Student: The target is a J domain-containing protein from Gammaproteobacteria, with this sequence: MKWRNISSTYKDRIAELSKQLDRDPFSVLGVNASASDEEIRLAYRKRVRAYHPDKQDEFVRLHAQEVVKIVNTAYERICRIRGM

The starting nanobody, numbered sequentially along its chain, is: QVQLQESGGGLVQAGGSLRLSCAASERTSSILYMGWFRQGPGKEREFAAAIDVDFGFTYYADSVKGRFTISRDNDKNTVYLQMNSLKPDDTAVYYCAASKTATLSGLRNPDEWDYWGQGTQVTVSS

In silico complex, binder last:
């Protein structure tokens, strides 16, 4: 089962998510800045699992890679902020 | 224990539009995707559209792409399906669904979806 071609709206949504990352990495993971370390870890793992690349579907693989890259960066910045 | 309730179905002439709504009984941070499946007469339930509830990415079946738009109102835990340029082949029961565990590659598979509404009938006359 394969998704169709990546539309320009996906690129726009990625750009908006990247701007959100710059402003507030906690919001990228869907958590408050007051969230516990464990809540942050769970939110991170959930997003990475949901966007696991699928080698058999090139759209899913490429889209998932871009999303996970942003999610990883958000988590890395939060870890730096919180001393995690 | 998320309960989903669809509304907005009905009878419409070909070329017309309808907007479906799906209200969730409660917002939980565990929901990853909300979406719509449909089942036409004598057909199996098929994927129509999904939205990543936090990131806002939208995904569509080829048969509806360009005509249907899925959206979400975070404050009310409601998703919408705007259906334009309706065709008789769009006649179906439309089911709202939600998933805590689906992956992107699995969105088309009904088994990846944890919660289902009771369905709302859309009938498109010629």

Tutor: All structures and effects on binding here are inferred by computation, not observed in experiments.

Student: The first replacement is F57S, in the binder's CDR2. F57 lies against the target's R13, I14, L17, H63 and V67. What happens?

Tutor: It brings a large predicted loss, and the binder has no reliable placement. Serine is probably too short and polar to cover this largely hydrophobic patch.

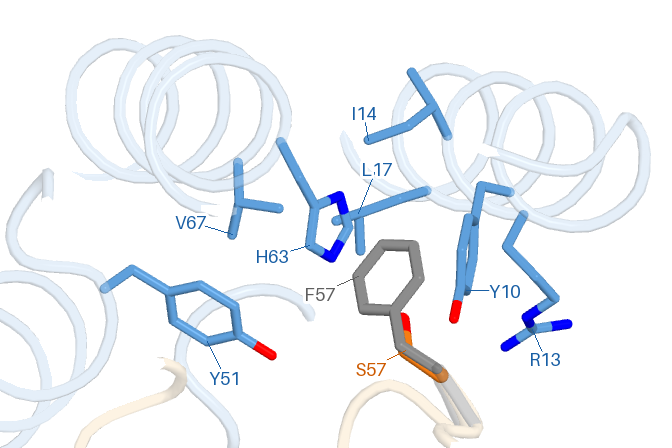
F57S laid onto the earlier pose, with the old side chain gray, the new one orange, and target residues including I14, L17 and V67 blue. Only one of the repeated predictions is pictured each time, with dashes for its possible hydrogen bonds; some don't hold up in repeat predictions, and the text doesn't count them.

Student: What about L104Y in CDR3? The leucine touches the target's Y51, V60 and H63, and its backbone hydrogen-bonds to that of A50.

Tutor: The predicted loss is large here too, leaving the binding geometry uncertain. A long, rigid tyrosine may not fit the space that leucine fills.

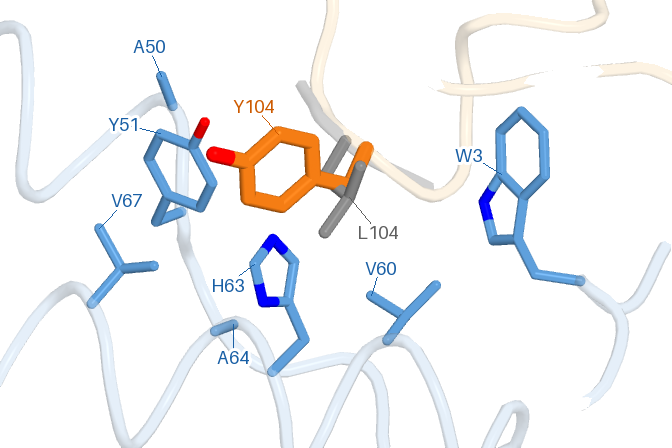
L104Y laid onto the earlier pose, near target A50, Y51, V60 and H63.

Student: Back in CDR2, Y59 rests against the target's Y10 and H63 and hydrogen-bonds to Y51 and H63. How does Y59M fare?

Tutor: It gives a large predicted loss, with no dependable model of the complex. Methionine offers neither the ring nor the hydroxyl, and either could matter.

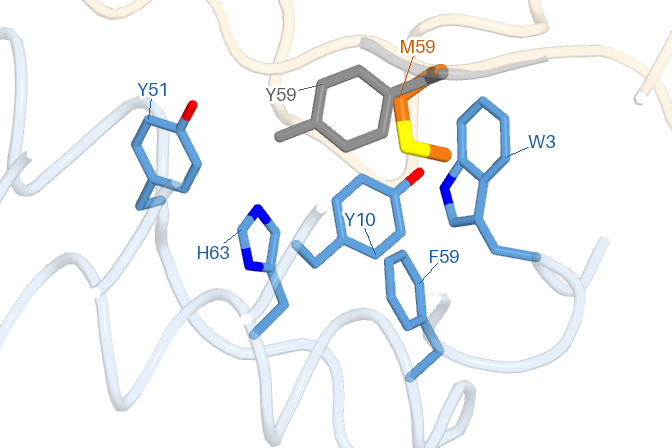
Y59M laid onto the earlier pose, near target Y10, Y51 and H63.

Student: And F57I, where the phenylalanine spans the target's R13, I14, L17, H63 and V67?

Tutor: Again there is a large predicted loss and no settled pose. Hydrophobicity alone seems insufficient: isoleucine branches close to the backbone and may lack the reach or shape needed.

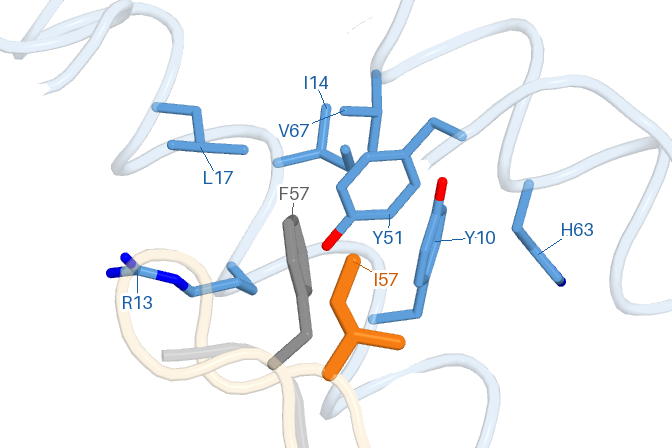
F57I, with target R13, I14, L17, H63 and V67.

Student: Next is D52Y/K100Y. In CDR2, D52 forms a salt bridge with the target's R47 and a hydrogen bond with Y51. In CDR3, K100 only grazes the target's K46.

Tutor: The pair produces a large predicted loss, and its placement is unclear. Trading a small, paired acid for a bulky ring is a plausible cause, but K100Y could also contribute.

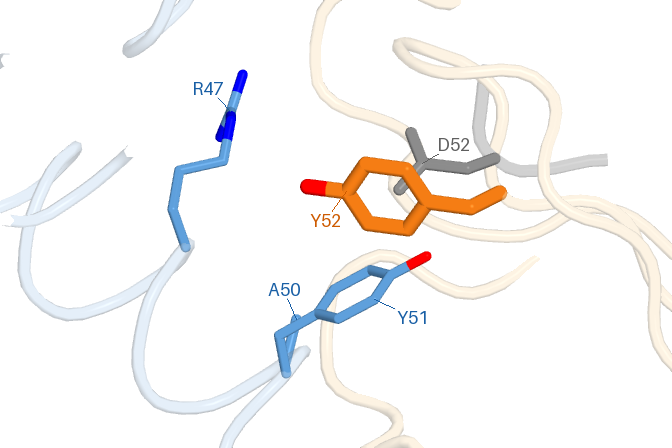
D52Y, with target R47, A50 and Y51.

Student: What of Y59H/T103I? Y59 has its contacts with the target's Y10, Y51 and H63, while T103 in CDR3 sits against A50.

Tutor: A large predicted loss follows, without a trustworthy pose. Histidine may be too short to reproduce tyrosine's hydrogen bonds, though its effect cannot be separated from the isoleucine's.

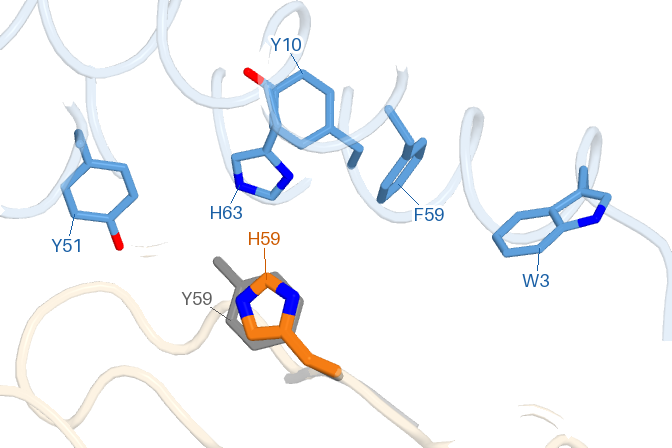
Y59H, with target Y10, Y51 and H63.

Student: F55 in CDR2 nestles among the target's L17, V28, R47, Y51, V67 and V71, with a backbone hydrogen bond to R13. What does F55E do?

Tutor: It causes a large predicted loss, and no convincing arrangement emerges. Despite the nearby R47, this pocket is mostly nonpolar, so burying a charge is probably costly. The starting design is still the best design so far.

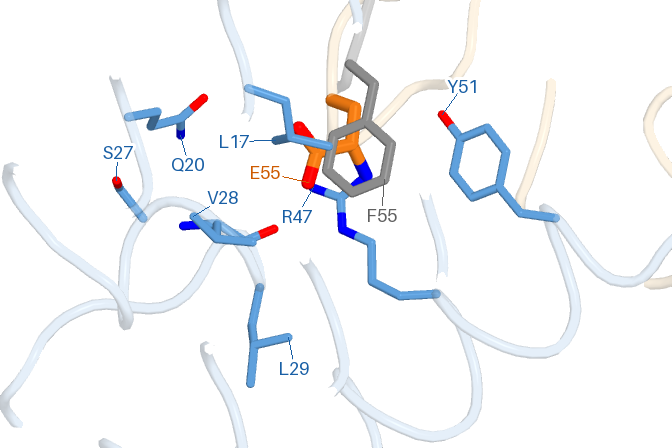
F55E, with target L17, V28, R47 and Y51.

Student: In CDR1, Y33 just brushes the target's A50 and Y51. How about Y33F?

Tutor: That is a predicted gain, and the variant becomes the best design so far. F33 now rests against the target's Y51. Removing the hydroxyl may let the ring settle closer without burying a polar group.

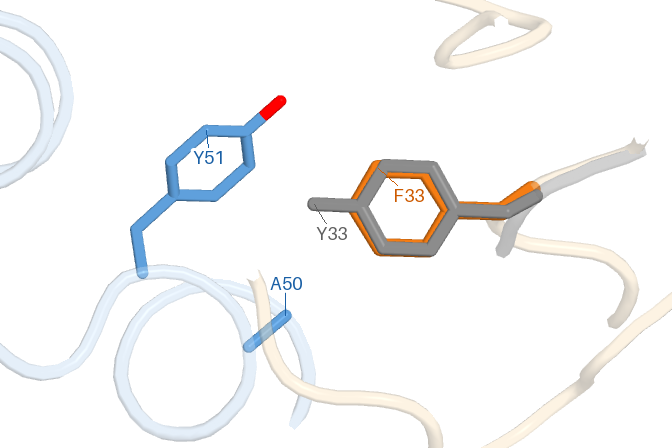
Y33F, with target A50 and Y51.

Student: Building on that, consider Y59T/A102L. Y59 now touches the target's W3 and H63 and hydrogen-bonds to Y51 and H63. A102, in CDR3, hardly reaches A50.

Tutor: The result is a large predicted loss. T59 makes no consistent contact, and L102 still only skims A50. The binder shifts: its D52 and F57 pick up the target's Y51, but F55 leaves V28, and F57 and L104 leave H63. This suggests that Y59 helps hold the orientation, although both replacements may contribute.

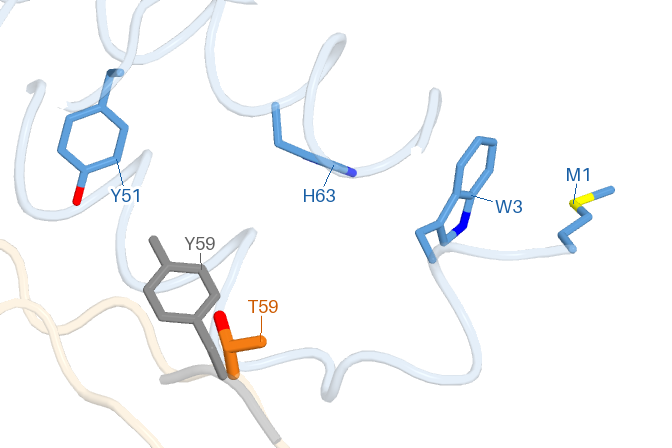
Y59T, with target W3, Y51 and H63.

Student: What about F55Y, where the ring sits among the target's L17, V28, R47, Y51, V67 and V71?

Tutor: This yields a predicted gain and joins F33 in the best design so far. Tyrosine keeps most of those contacts, while the one with V28 becomes a hydrogen bond to its backbone. The pocket apparently accepts a neutral polar tip that finds a partner.

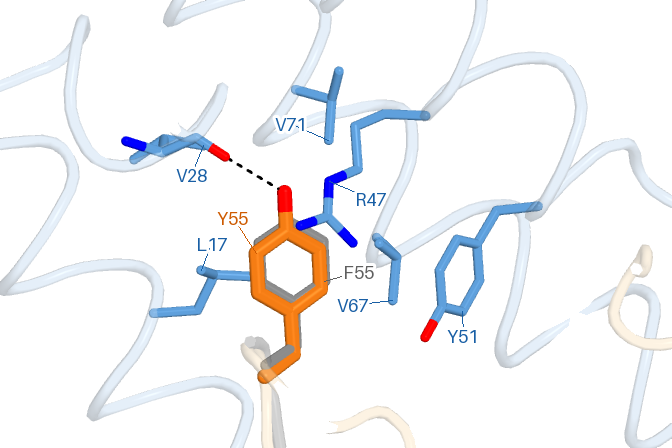
F55Y, with target L17, V28, R47, Y51, V67 and V71.

Student: Next comes Y55M/F57M. Y55 has the contacts you just described, and F57 covers the target's Y10, R13, I14, L17, H63 and V67.

Tutor: Together they give a predicted gain, and both enter the best design so far. M55 touches the target's L17, V28, Y51, V67 and V71, while M57 keeps only R13 and I14. The binder's D54 gains contact with the target's G30 and a backbone hydrogen bond to Q20. The binder loses the salt bridge from D52 to R47 and the backbone hydrogen bond from T101 to R49, but its R72 also no longer sits close to the like-charged target R13. Flexible side chains may let the loop settle more comfortably, though this variant cannot divide the credit.

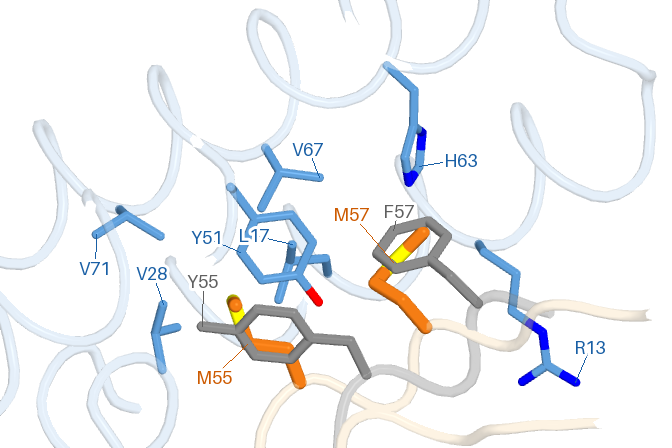
Y55M/F57M, with target R13, L17, V28, Y51, V67 and V71.

Student: S29 in CDR1 has no lasting contact with the target. What does S29Q do?

Tutor: The prediction is essentially unchanged, so S29 stays. Glutamine finds no steady partner either, which probably explains the indifference.

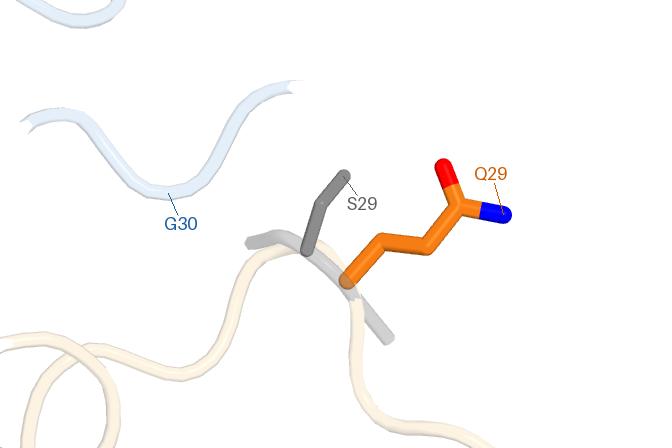
S29Q, with target G30.

Student: And M57F, with M55 left in place? M57 touches the target's R13 and I14.

Tutor: That comes out as a predicted loss, so M57 stays. The ring adds the target's Y10, L17, H63 and V67, while the binder's Y59 regains its hydrogen bond to Y51 and loses contact with Y10. The contacts do not readily explain the result. Alongside M55, methionine is favored here despite touching less of the target.

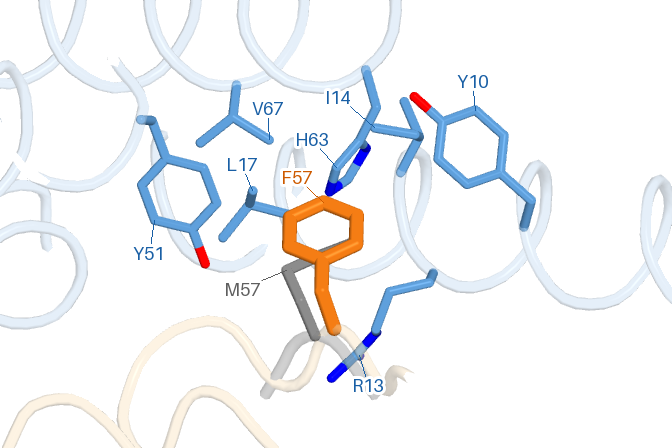
M57F, with target Y10, R13, I14, L17, H63 and V67.

Student: How does S30P/F33Y fare in CDR1? S30 makes a backbone hydrogen bond to the target's K46, and F33 lies against Y51.

Tutor: It shows a large predicted loss, with no secure pose, and is set aside. Proline lacks a backbone NH and restricts the loop, which could disturb the bond to K46. The variant also undoes the favorable Y33F, so proline cannot take all the blame.

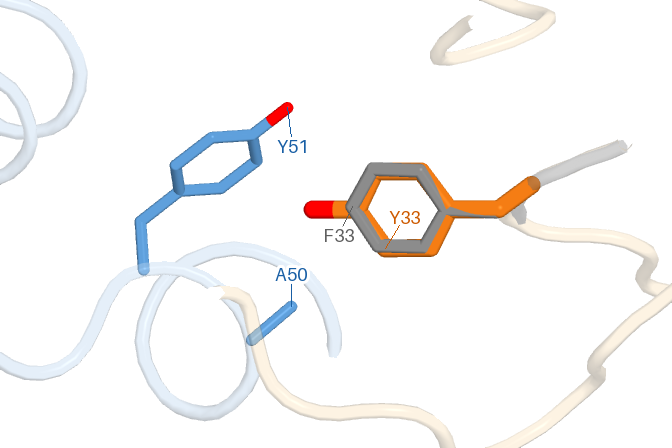
F33Y laid onto the earlier pose, near target A50 and Y51.

Student: What about D54E/T103L? The binder's D54 forms a salt bridge with the target's R47, touches G30 and makes a backbone hydrogen bond to Q20. T103 contacts the target's A50.

Tutor: A predicted loss means neither is kept. E54 retains Q20 and G30 but loses the salt bridge, and L103 touches R49 instead of A50. Elsewhere, M57 gains the target's Y10 and V67 and T101 regains its bond to R49, while Y59 loses Y10 and its hydrogen bond to H63. The longer acid may be poorly placed for R47, but the leucine could matter too.

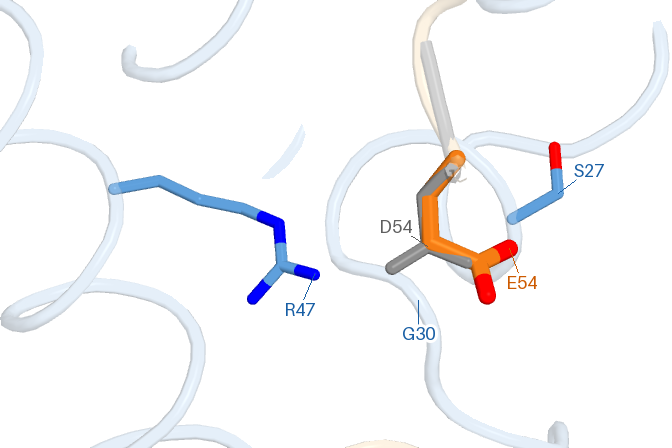
D54E, with target S27, G30 and R47.

Student: Then there is T58W/S105D. T58 in CDR2 lightly touches the target's Y10 and R13, and S105 in CDR3 sits against the target's D54.

Tutor: This is a predicted loss, and the pair is dropped. W58 lies against the target's T9 and R13, while D105 leaves the target's D54 and only brushes K55 and Q56. M55 gains a backbone hydrogen bond to R13, and M57 reaches Y10 and V67. Repulsion between the two aspartates may outweigh these additions, although the tryptophan's own effect is unknown.

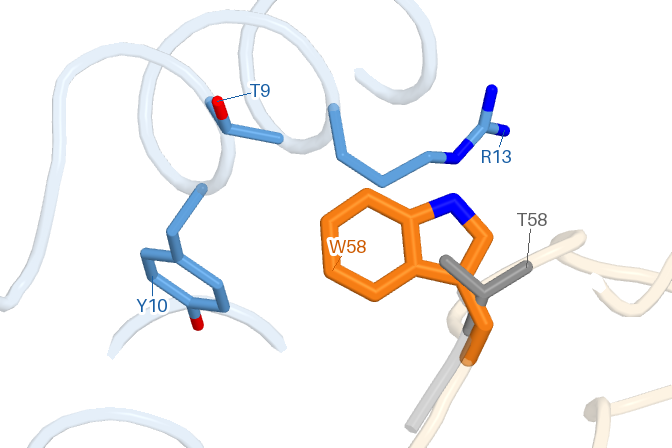
T58W, with target T9, Y10 and R13.

Student: Which design is best overall?

Tutor: The one carrying Y33F/F55M/F57M, a large predicted gain over the start, with a confidently modelled interface. Its sequence is: QVQLQESGGGLVQAGGSLRLSCAASERTSSILFMGWFRQGPGKEREFAAAIDVDMGMTYYADSVKGRFTISRDNDKNTVYLQMNSLKPDDTAVYYCAASKTATLSGLRNPDEWDYWGQGTQVTVSS

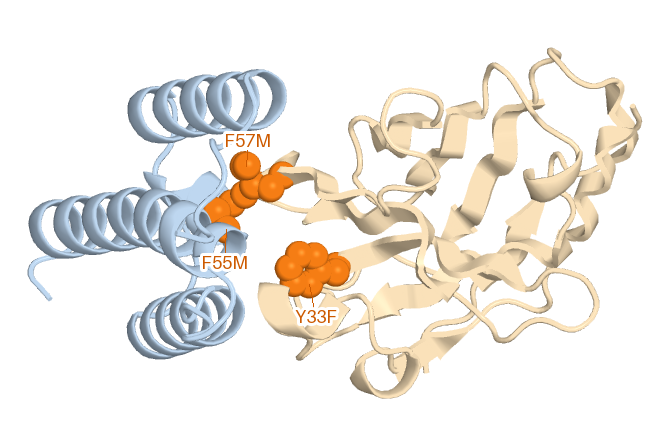
The whole final complex, with the target pale blue, the binder pale orange, and the side chains that differ from the start as orange spheres.

Student: So what does this target want from a binder?

Tutor: The predictions favor a hydrophobic center, supplied largely by CDR2. Binder position 55 needs an uncharged side chain to fill the pocket of target L17, V28, Y51, V67 and V71. Phenylalanine, tyrosine and methionine all serve. Position 57 needs reach toward the target's R13 and I14, with methionine preferred when 55 is also methionine. The target's Y51 is further covered by phenylalanine at 33 and leucine at 104. Tyrosine is favored at 59, beside the target's H63, since every variant replacing it brings a large predicted loss.

Around that center, the favored design keeps short acids: D52 hydrogen-bonds to the target's Y51, and D54 pairs with R47. Backbone hydrogen bonds link binder S30 and K100 to the target's K46, and L104 to A50.

The predictions argue against glutamate at 55, serine or isoleucine at 57, and tyrosine at 104. More tentatively, because these appear only in pairs, they discourage proline at 30, a bulky ring at 52, a longer acid at 54, and an acid at 105 next to the target's D54. Throughout, they favor a good fit over simply adding contacts.